User: The target is an RBBP9/YdeN family alpha/beta hydrolase from Hyphomicrobiales.

Target sequence: MPTRLLVPGFQGSGPGHWQYCWEKDDPDSIRVNQQDWDRPNRAQWLDRLIESLKSHPGATLVAHSLGAVLVAELATHPARHLVGAALLVAPCNLSLANQLHPGKIEFGPMPEARLPFPTVLVASHNDPYMRFDDAERYATLWGSDLKDIGHAGHINIASGFGRWSEGPVLASSLEQRTRKGSSLSISAPLANAASLPVAATGRMCR

Starting minibinder: MSSFSPSERRDLRRRLEQMIRVLQQHLNDSDDDDDDPDVRFFRQMLDELQRIRNSPGMYDEFYDFIQ

Modelled complex:
Amino acid sequence: MPTRLLVPGFQGSGPGHWQYCWEKDDPDSIRVNQQDWDRPNRAQWLDRLIESLKSHPGATLVAHSLGAVLVAELATHPARHLVGAALLVAPCNLSLANQLHPGKIEFGPMPEARLPFPTVLVASHNDPYMRFDDAERYATLWGSDLKDIGHAGHINIASGFGRWSEGPVLASSLEQRTRKGSSLSISAPLANAASLPVAATGRMCR
Amino acid sequence: MSSFSPSERRDLRRRLEQMIRVLQQHLNDSDDDDDDPDVRFFRQMLDELQRIRNSPGMYDEFYDFIQ
């Protein structure tokens, strides 16, 4: 199994968050640590992600919110070739996030380039940081398979996502689909993982 | 961070009130009825944040909301 790099978003993923629970539960997972969770800076955050990728080439990235946007920034960086696959959970729309948190997030505009590695974008219909039709647009731009998780808020503690049992299943399905690169790629559409439960009800992890 | 210092609580309240103001401005600028998808999107967020503001657990709930 490839290493899984957990890529948190704005404010980090503290106790009770599904990424925190994932880190504690999965010995093959490692969190990408940022110097300042409260003042995200694109260049600084990208440097830390790339350092982790260089230590774990071929990793599956498991990213949430601003962390998912950070992964999408790799599309135009040489480190894109170190990524095995990515699970992009509830990416935030930077224009909306900046309006909601003025002066906090020092990222540029949303990245729009196609990602050169397999991805699944997990989107919620009532995410305060991303309209569902915008999530569909970014899935198209990035070349991601869209996973509709129903009405799951921002897929965080507030919407009941502590121990998120469906997350590792999605990551495993994605990893199996990539199979150490694509030596056979003749029009094999993705295996459908859309039958997963709509909302996760996880216990608080701590 | 299951408990917040006085300065952290002041910051969380300021940020909650700021988010509410942003959402109210979006609703005022749209000048549309409740059936508009944009209005519904912002209305749902505003309603949830107003509930959090009035909650006994406001600071923890808001922190969980933005994380």

All structures and binding outcomes here are computed predictions, with nothing measured in an assay.

The first round makes F41Y, F42L and I66V. In the binder, F41 lies against target L96, D127, P128, M130 and R131, F42 grazes L96, and I66 meets Q11 and H101. Is this affinity-enhancing, affinity-reducing or neutral?

Reply: Strongly affinity-reducing, by prediction, so the starting design remains the incumbent. The variant cannot be placed reliably on the target. An added hydroxyl at 41 might suit that largely nonpolar patch poorly, but the three mutations cannot be separated.

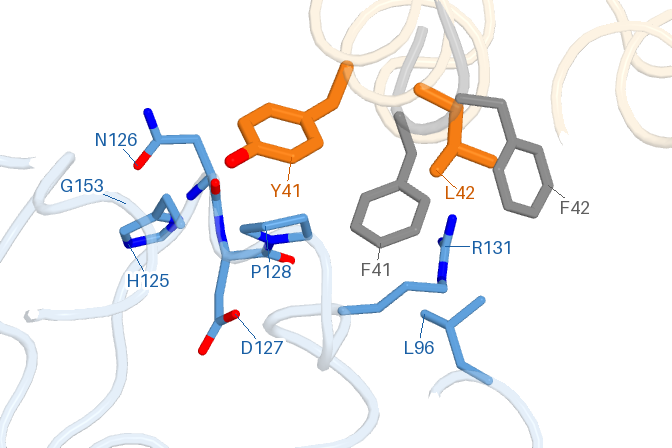
F41Y and F42L laid onto the earlier pose near target L96, P128 and R131, with old side chains gray, new ones orange and target residues blue. Each close-up shows one of several predicted models, with close polar atoms joined by dashes; the text counts only contacts that most of the models share.

User: Next come R15L, Y63R and Q67F. Binder R15 hydrogen-bonds to target Q11 and sits near K104, Y63 brushes Q11, and Q67 touches G12 and S13 while its backbone bonds to N156. True or false: these would boost affinity.

Reply: False; predicted affinity falls sharply, and no trustworthy complex emerges. Leucine cannot make arginine's side-chain hydrogen bond, which may be part of the cost.

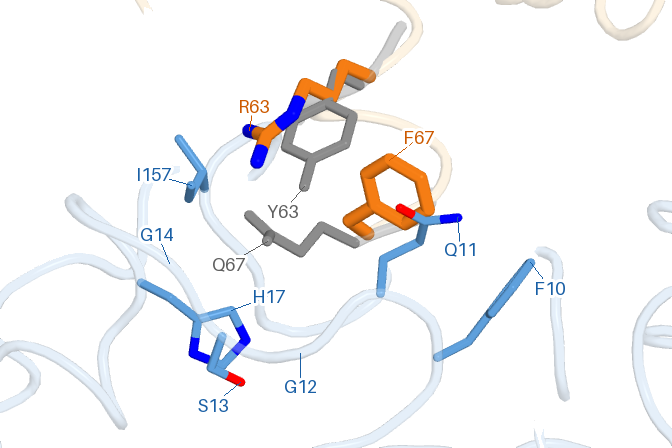
Q67F and Y63R near target Q11, G12 and S13.

User: Take Y63E alone, in helix 3, where the tyrosine only skims target Q11. Is complex formation favoured or disfavoured?

Reply: Heavily disfavoured in the prediction, with no dependable binding position. So slight a contact doesn't explain the loss. Perhaps a bulky, uncharged side chain here supports the binder's own fold.

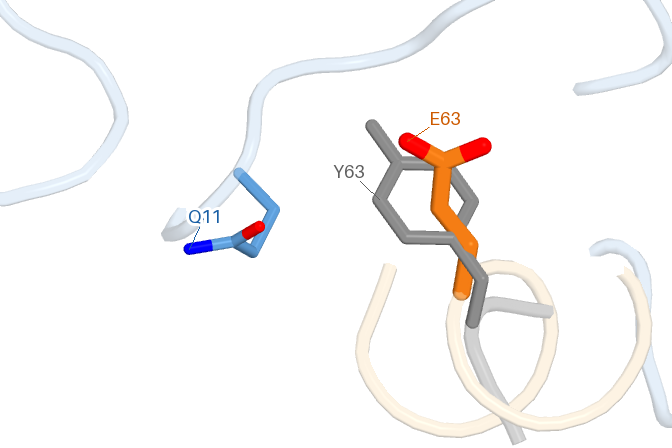
Y63E beside target Q11.

User: How would you classify R14E, V22T and Q44W? Binder R14 sits near the like-charged target K104, V22 rests on Q99, and Q44 just reaches N126.

Reply: Predicted to be strongly affinity-reducing, with the placement left uncertain. Reversing the charge near K104 looks helpful on paper, but any benefit may be outweighed by a more polar position 22 or a bulkier position 44.

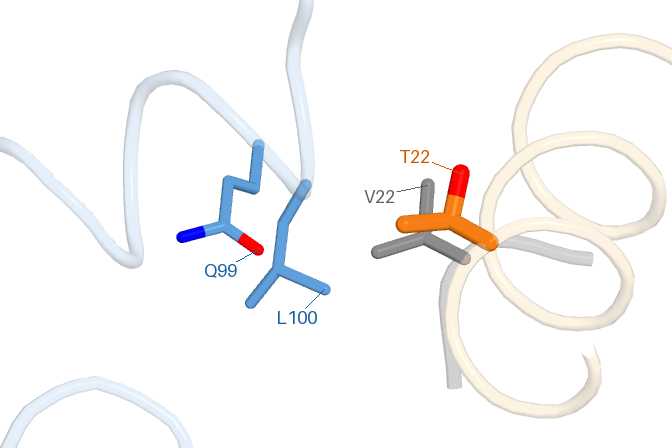
V22T beside target Q99 and L100.

User: Now R15S, D64R and F65S. Binder R15 bonds to target Q11, D64 lies against I157 and A158, and F65 against P128. Both 64 and 65 bond to N156 through their backbones. True or false: affinity rises.

Reply: False; it is expected to drop steeply, and the complex is not convincingly modelled. Serine removes most of the side chain at both 15 and 65, plausibly sacrificing a hydrogen bond and nonpolar contact, though D64R may contribute too.

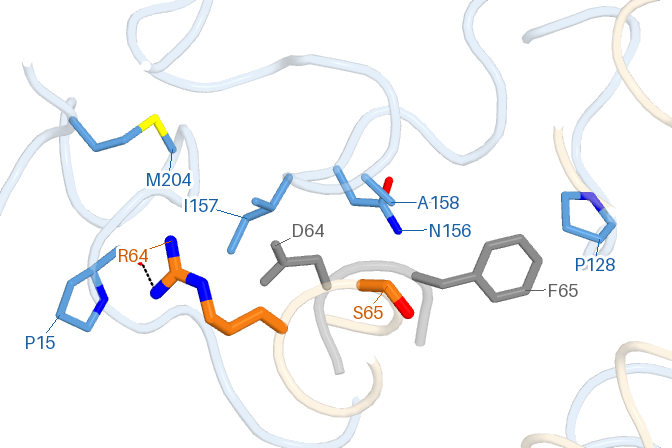
D64R and F65S near target P128, N156, I157 and A158.

User: Do R14F, M19G and F65H favour the complex? Binder R14 is near target K104, M19 touches L100 and H101, and F65 touches P128.

Reply: They are predicted to disfavour it greatly, leaving no clear binding arrangement. Glycine strips away a nonpolar side chain and tends to loosen a helix, while histidine is more polar than phenylalanine. Either could matter.

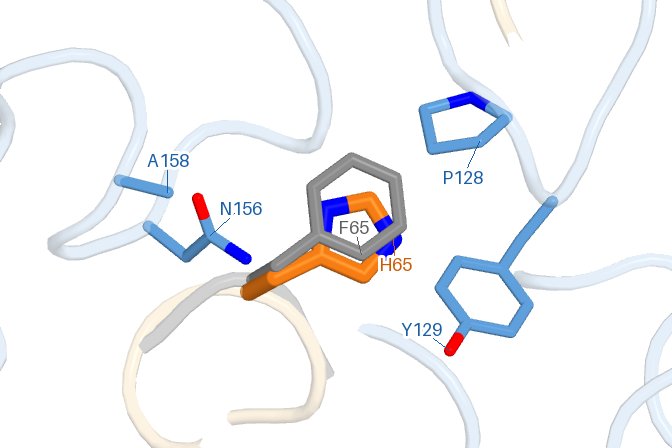
F65H laid onto the earlier pose near target P128, Y129, N156 and A158.

User: Classify D11E, in helix 1, where the aspartate hardly reaches target K104.

Reply: Neutral, as computed, so it is not kept. The longer glutamate forms a salt bridge with K104, binder R15 gains a hydrogen bond to target H101, and binder F42 settles against L96. Water may compete well enough with these polar contacts to leave little net gain.

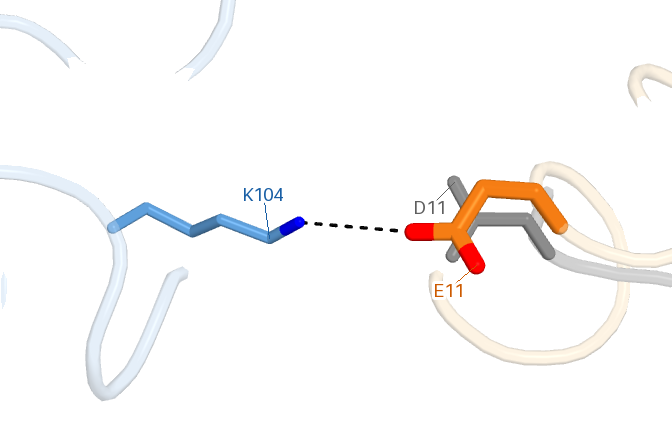
D11E beside target K104.

User: True or false: Q67R would boost affinity. This terminal glutamine touches target G12 and S13, with a backbone bond to N156.

Reply: False; predicted affinity stays about level, and the incumbent stands. Arginine lies against target Q11 in place of those contacts. A chain end can probably accommodate another long polar residue by shifting.

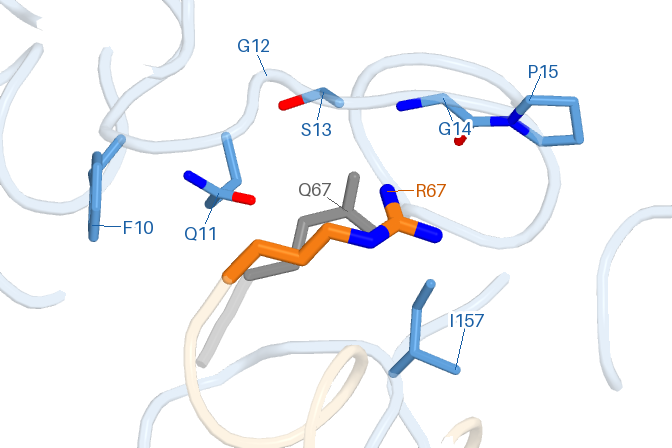
Q67R near target Q11, G12 and S13.

User: Is binding favoured or disfavoured by Q18H, in helix 1, where the glutamine rests on target P102?

Reply: Favoured, the prediction says, and this becomes the incumbent. Histidine keeps the P102 contact and hydrogen-bonds to the backbone of target Q99, although binder V22 loses touch with Q99 and binder Q67 with S13. The ring likely offers both a flat face for the proline and a well-placed polar nitrogen.

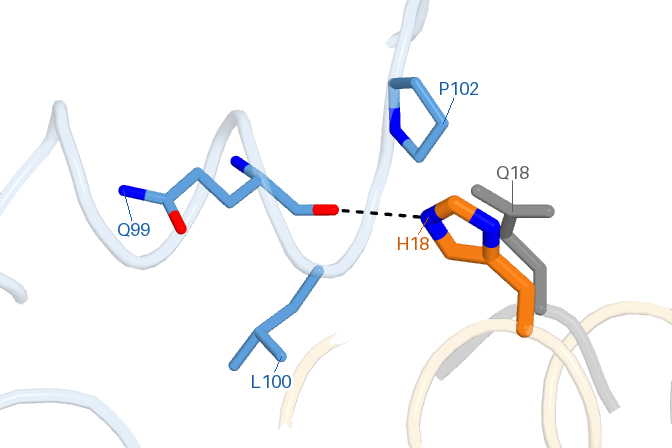
Q18H near target Q99, L100 and P102.

User: On that background, classify R15Y, F41A and Q67S. Binder R15 bonds to target Q11, F41 contacts L96, P128, M130 and R131, and Q67 bonds to G12 and N156.

Reply: Strongly affinity-reducing in the prediction, with no reliable placement. Alanine would leave the patch under F41 mostly bare, a plausible cause that can't be separated from the other two mutations.

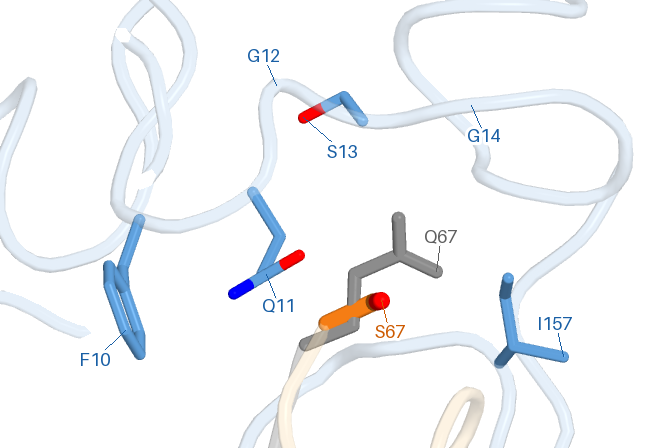
Q67S near target Q11, G12 and S13.

User: True or false: I66V alone raises affinity. The isoleucine, in helix 3, touches target Q11 and H101.

Reply: False; computed affinity is about the same, and isoleucine stays. Valine keeps those contacts and adds target F10. Binder Y63 meets Q11, while binder Q67 gains S13 and a bond to the G14 backbone but loses its bond to N156. A similar branched side chain seems to fit, which points to F41Y or F42L as the trouble in the first round.

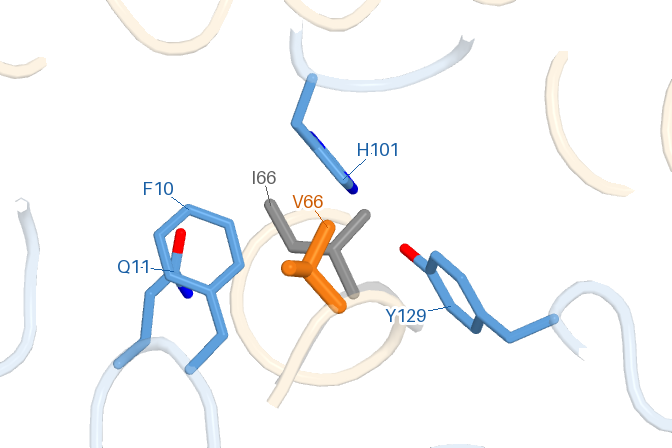
I66V near target F10, Q11 and H101.

User: Does F41E favour the complex? This helix 2 ring lies across target L96, P128, M130 and R131.

Reply: It is predicted to disfavour it heavily. Glutamate leaves that patch for target H125 and N126. Binder D38 ends up against R131 and near the like-charged D133, binder F65 gains A158, and binder Q67 loses its N156 bond. Despite the nearby arginine, the patch appears to want a nonpolar ring, consistent with the rounds containing F41A and F41Y.

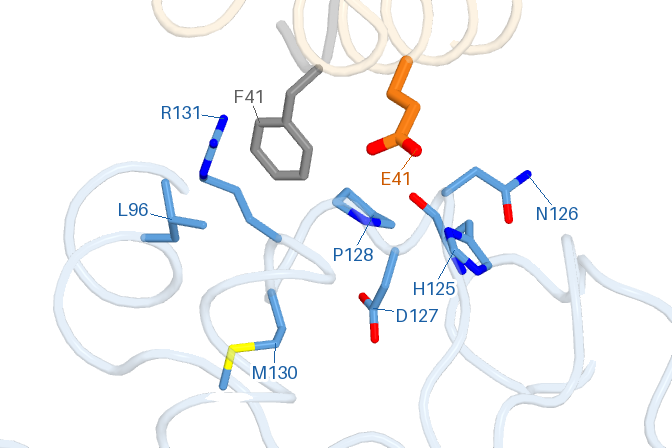
F41E near target L96, H125, N126, P128, M130 and R131.

User: Classify I66Y, again replacing the isoleucine against target Q11 and H101.

Reply: Strongly affinity-reducing, by prediction, and the variant finds no convincing position. Since valine is tolerated, the likely problem is a long aromatic side chain in a space suited to a compact one.

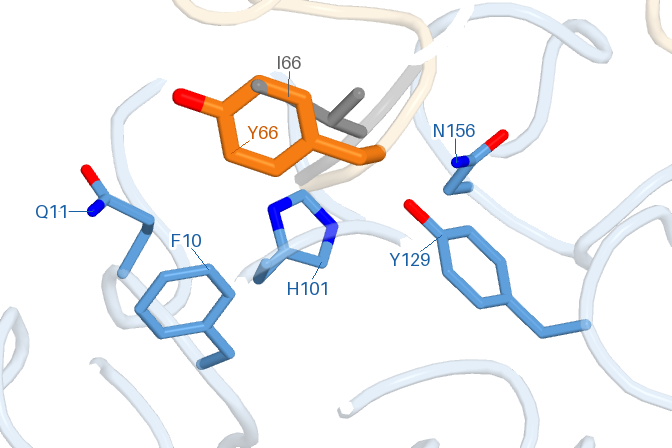
I66Y near target F10, Q11, H101 and Y129.

User: True or false: M45I, in helix 2, would boost affinity. The methionine touches target P128.

Reply: True; predicted affinity goes up, and M45I joins Q18H in the incumbent. Isoleucine keeps the P128 contact, and binder Q44 now meets target N126. The contacts change little, but a less flexible nonpolar side chain may sit against the proline at lower cost.

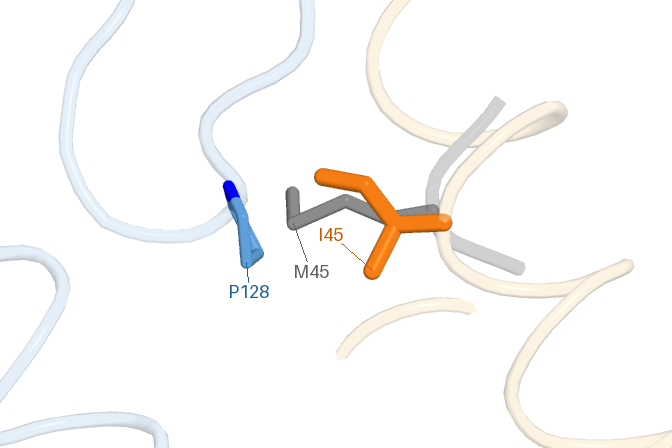
M45I beside target P128.

User: Are L23A, G57H and D64N favourable together? In the incumbent, L23 and G57 make no consistent target contact, while D64 touches target I157 and A158 and bonds to N156 through its backbone.

Reply: The complex is predicted to be favoured, and all three are carried forward. A23 and H57 remain without lasting contacts, N64 keeps those of the aspartate, and binder F42 comes against target L96. Removing a charge beside nonpolar residues may help, as may changes within the binder, but no single mutation can be credited.

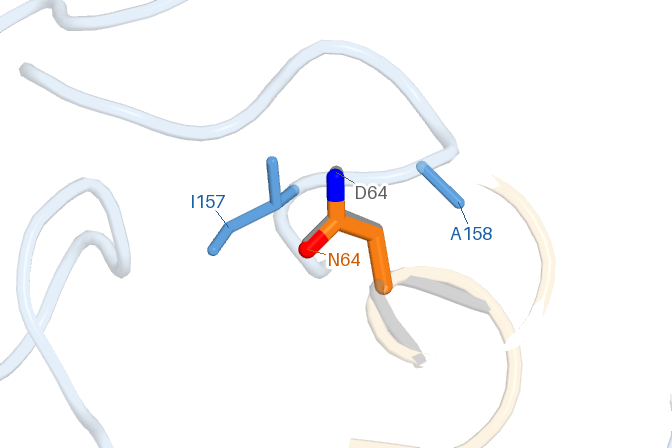
D64N beside target I157 and A158.

User: Classify Q44G, Y63L and F65W. Binder Q44 grazes target H125 and N126, Y63 grazes Q11, and F65 touches P128 with a backbone bond to N156.

Reply: Neutral in the prediction, so none is kept. G44 has no stable contact, L63 still skims Q11, and W65 adds target Y129 and A158 to the old contacts. Elsewhere, binder V22 loses L100, F41 loses M130 and Q67 no longer rests on G12. Gains and losses may cancel, and 63 and 65 seem to accept other large hydrophobic residues.

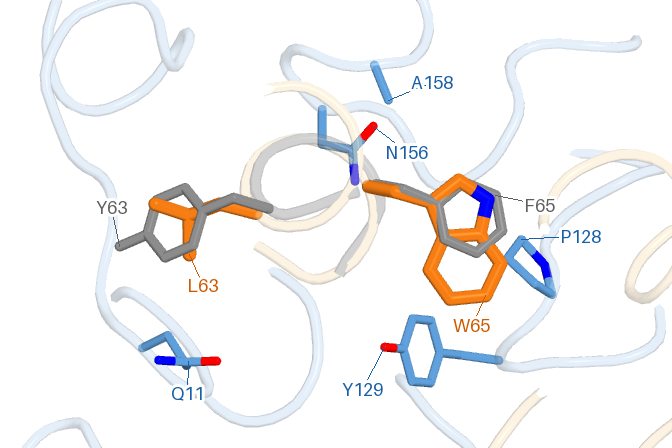
F65W and Y63L near target Q11, P128, Y129 and A158.

User: True or false: H18F, M19F and P37Q would boost affinity. Binder H18 bonds to the target Q99 backbone and touches L100 and P102, M19 touches L100, and P37 brushes R131.

Reply: False; expected affinity goes down sharply, and the incumbent holds. F18 retains only P102, F19 meets L100 and H101, and Q37 skims R131 and D133. Binder I66 gains a backbone bond to target Y129, while binder V22 loses Q99. Phenylalanine cannot supply histidine's hydrogen bond, which fits the Q18H result, though the other mutations may share the cost.

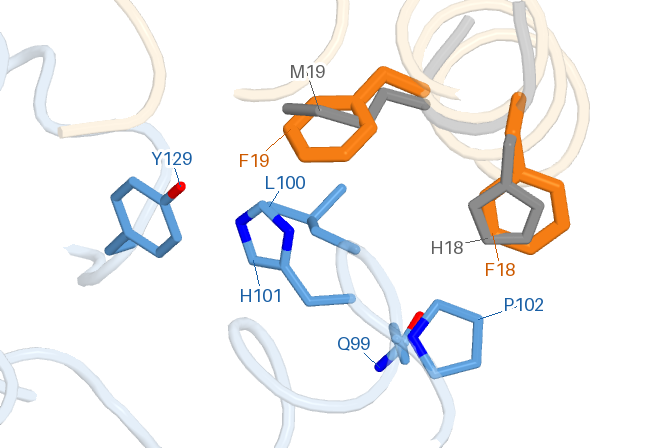
H18F and M19F near target Q99, L100, H101 and P102.

User: Which design is best overall?

Reply: The one carrying Q18H, L23A, M45I, G57H and D64N. It is predicted to bind far better than the start, with a confidently modelled interface.

Its sequence: MSSFSPSERRDLRRRLEHMIRVAQQHLNDSDDDDDDPDVRFFRQILDELQRIRNSPHMYDEFYNFIQ

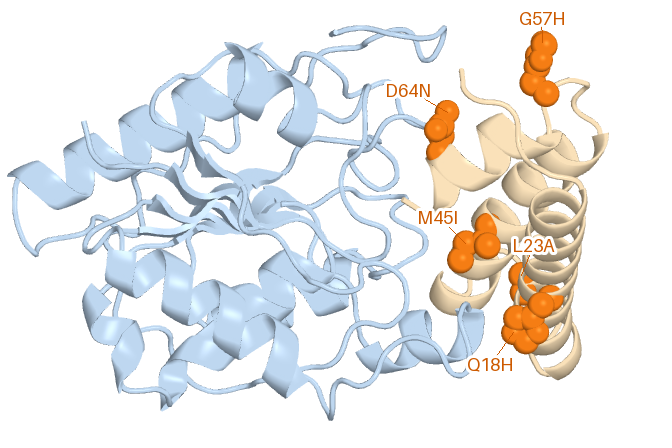
The final complex, with the target pale blue, the binder pale orange and side chains that differ from the start as orange spheres.

User: What does this target want from a binder?

Reply: In helix 1, the predictions favour histidine at 18, bonding to the target Q99 backbone and resting on L100 and P102. Nonpolar M19 and V22 cover target L100, and polar R15 and H26 bond to Q11 and Q99, though these four are never tested alone.

In helix 2, they favour phenylalanine at 41 over target L96, P128, M130 and R131, and isoleucine at 45 against P128. Binder F42 also meets L96, and D38 pairs with R131.

Near the binder's end, they suggest a large hydrophobic residue at 63, a nonpolar aromatic at 65, a compact branched one at 66 and a long polar one at 67. The backbone at 64, 65 and 67 bonds to target N156, with asparagine at 64 lying against I157 and A158.

They argue most directly against glutamate at 41 or 63 and tyrosine at 66. Small or polar replacements at 19 and 65, and the loss of R15 or H18, are suspect only from combined mutations. An extra salt bridge to target K104 brings no clear predicted gain.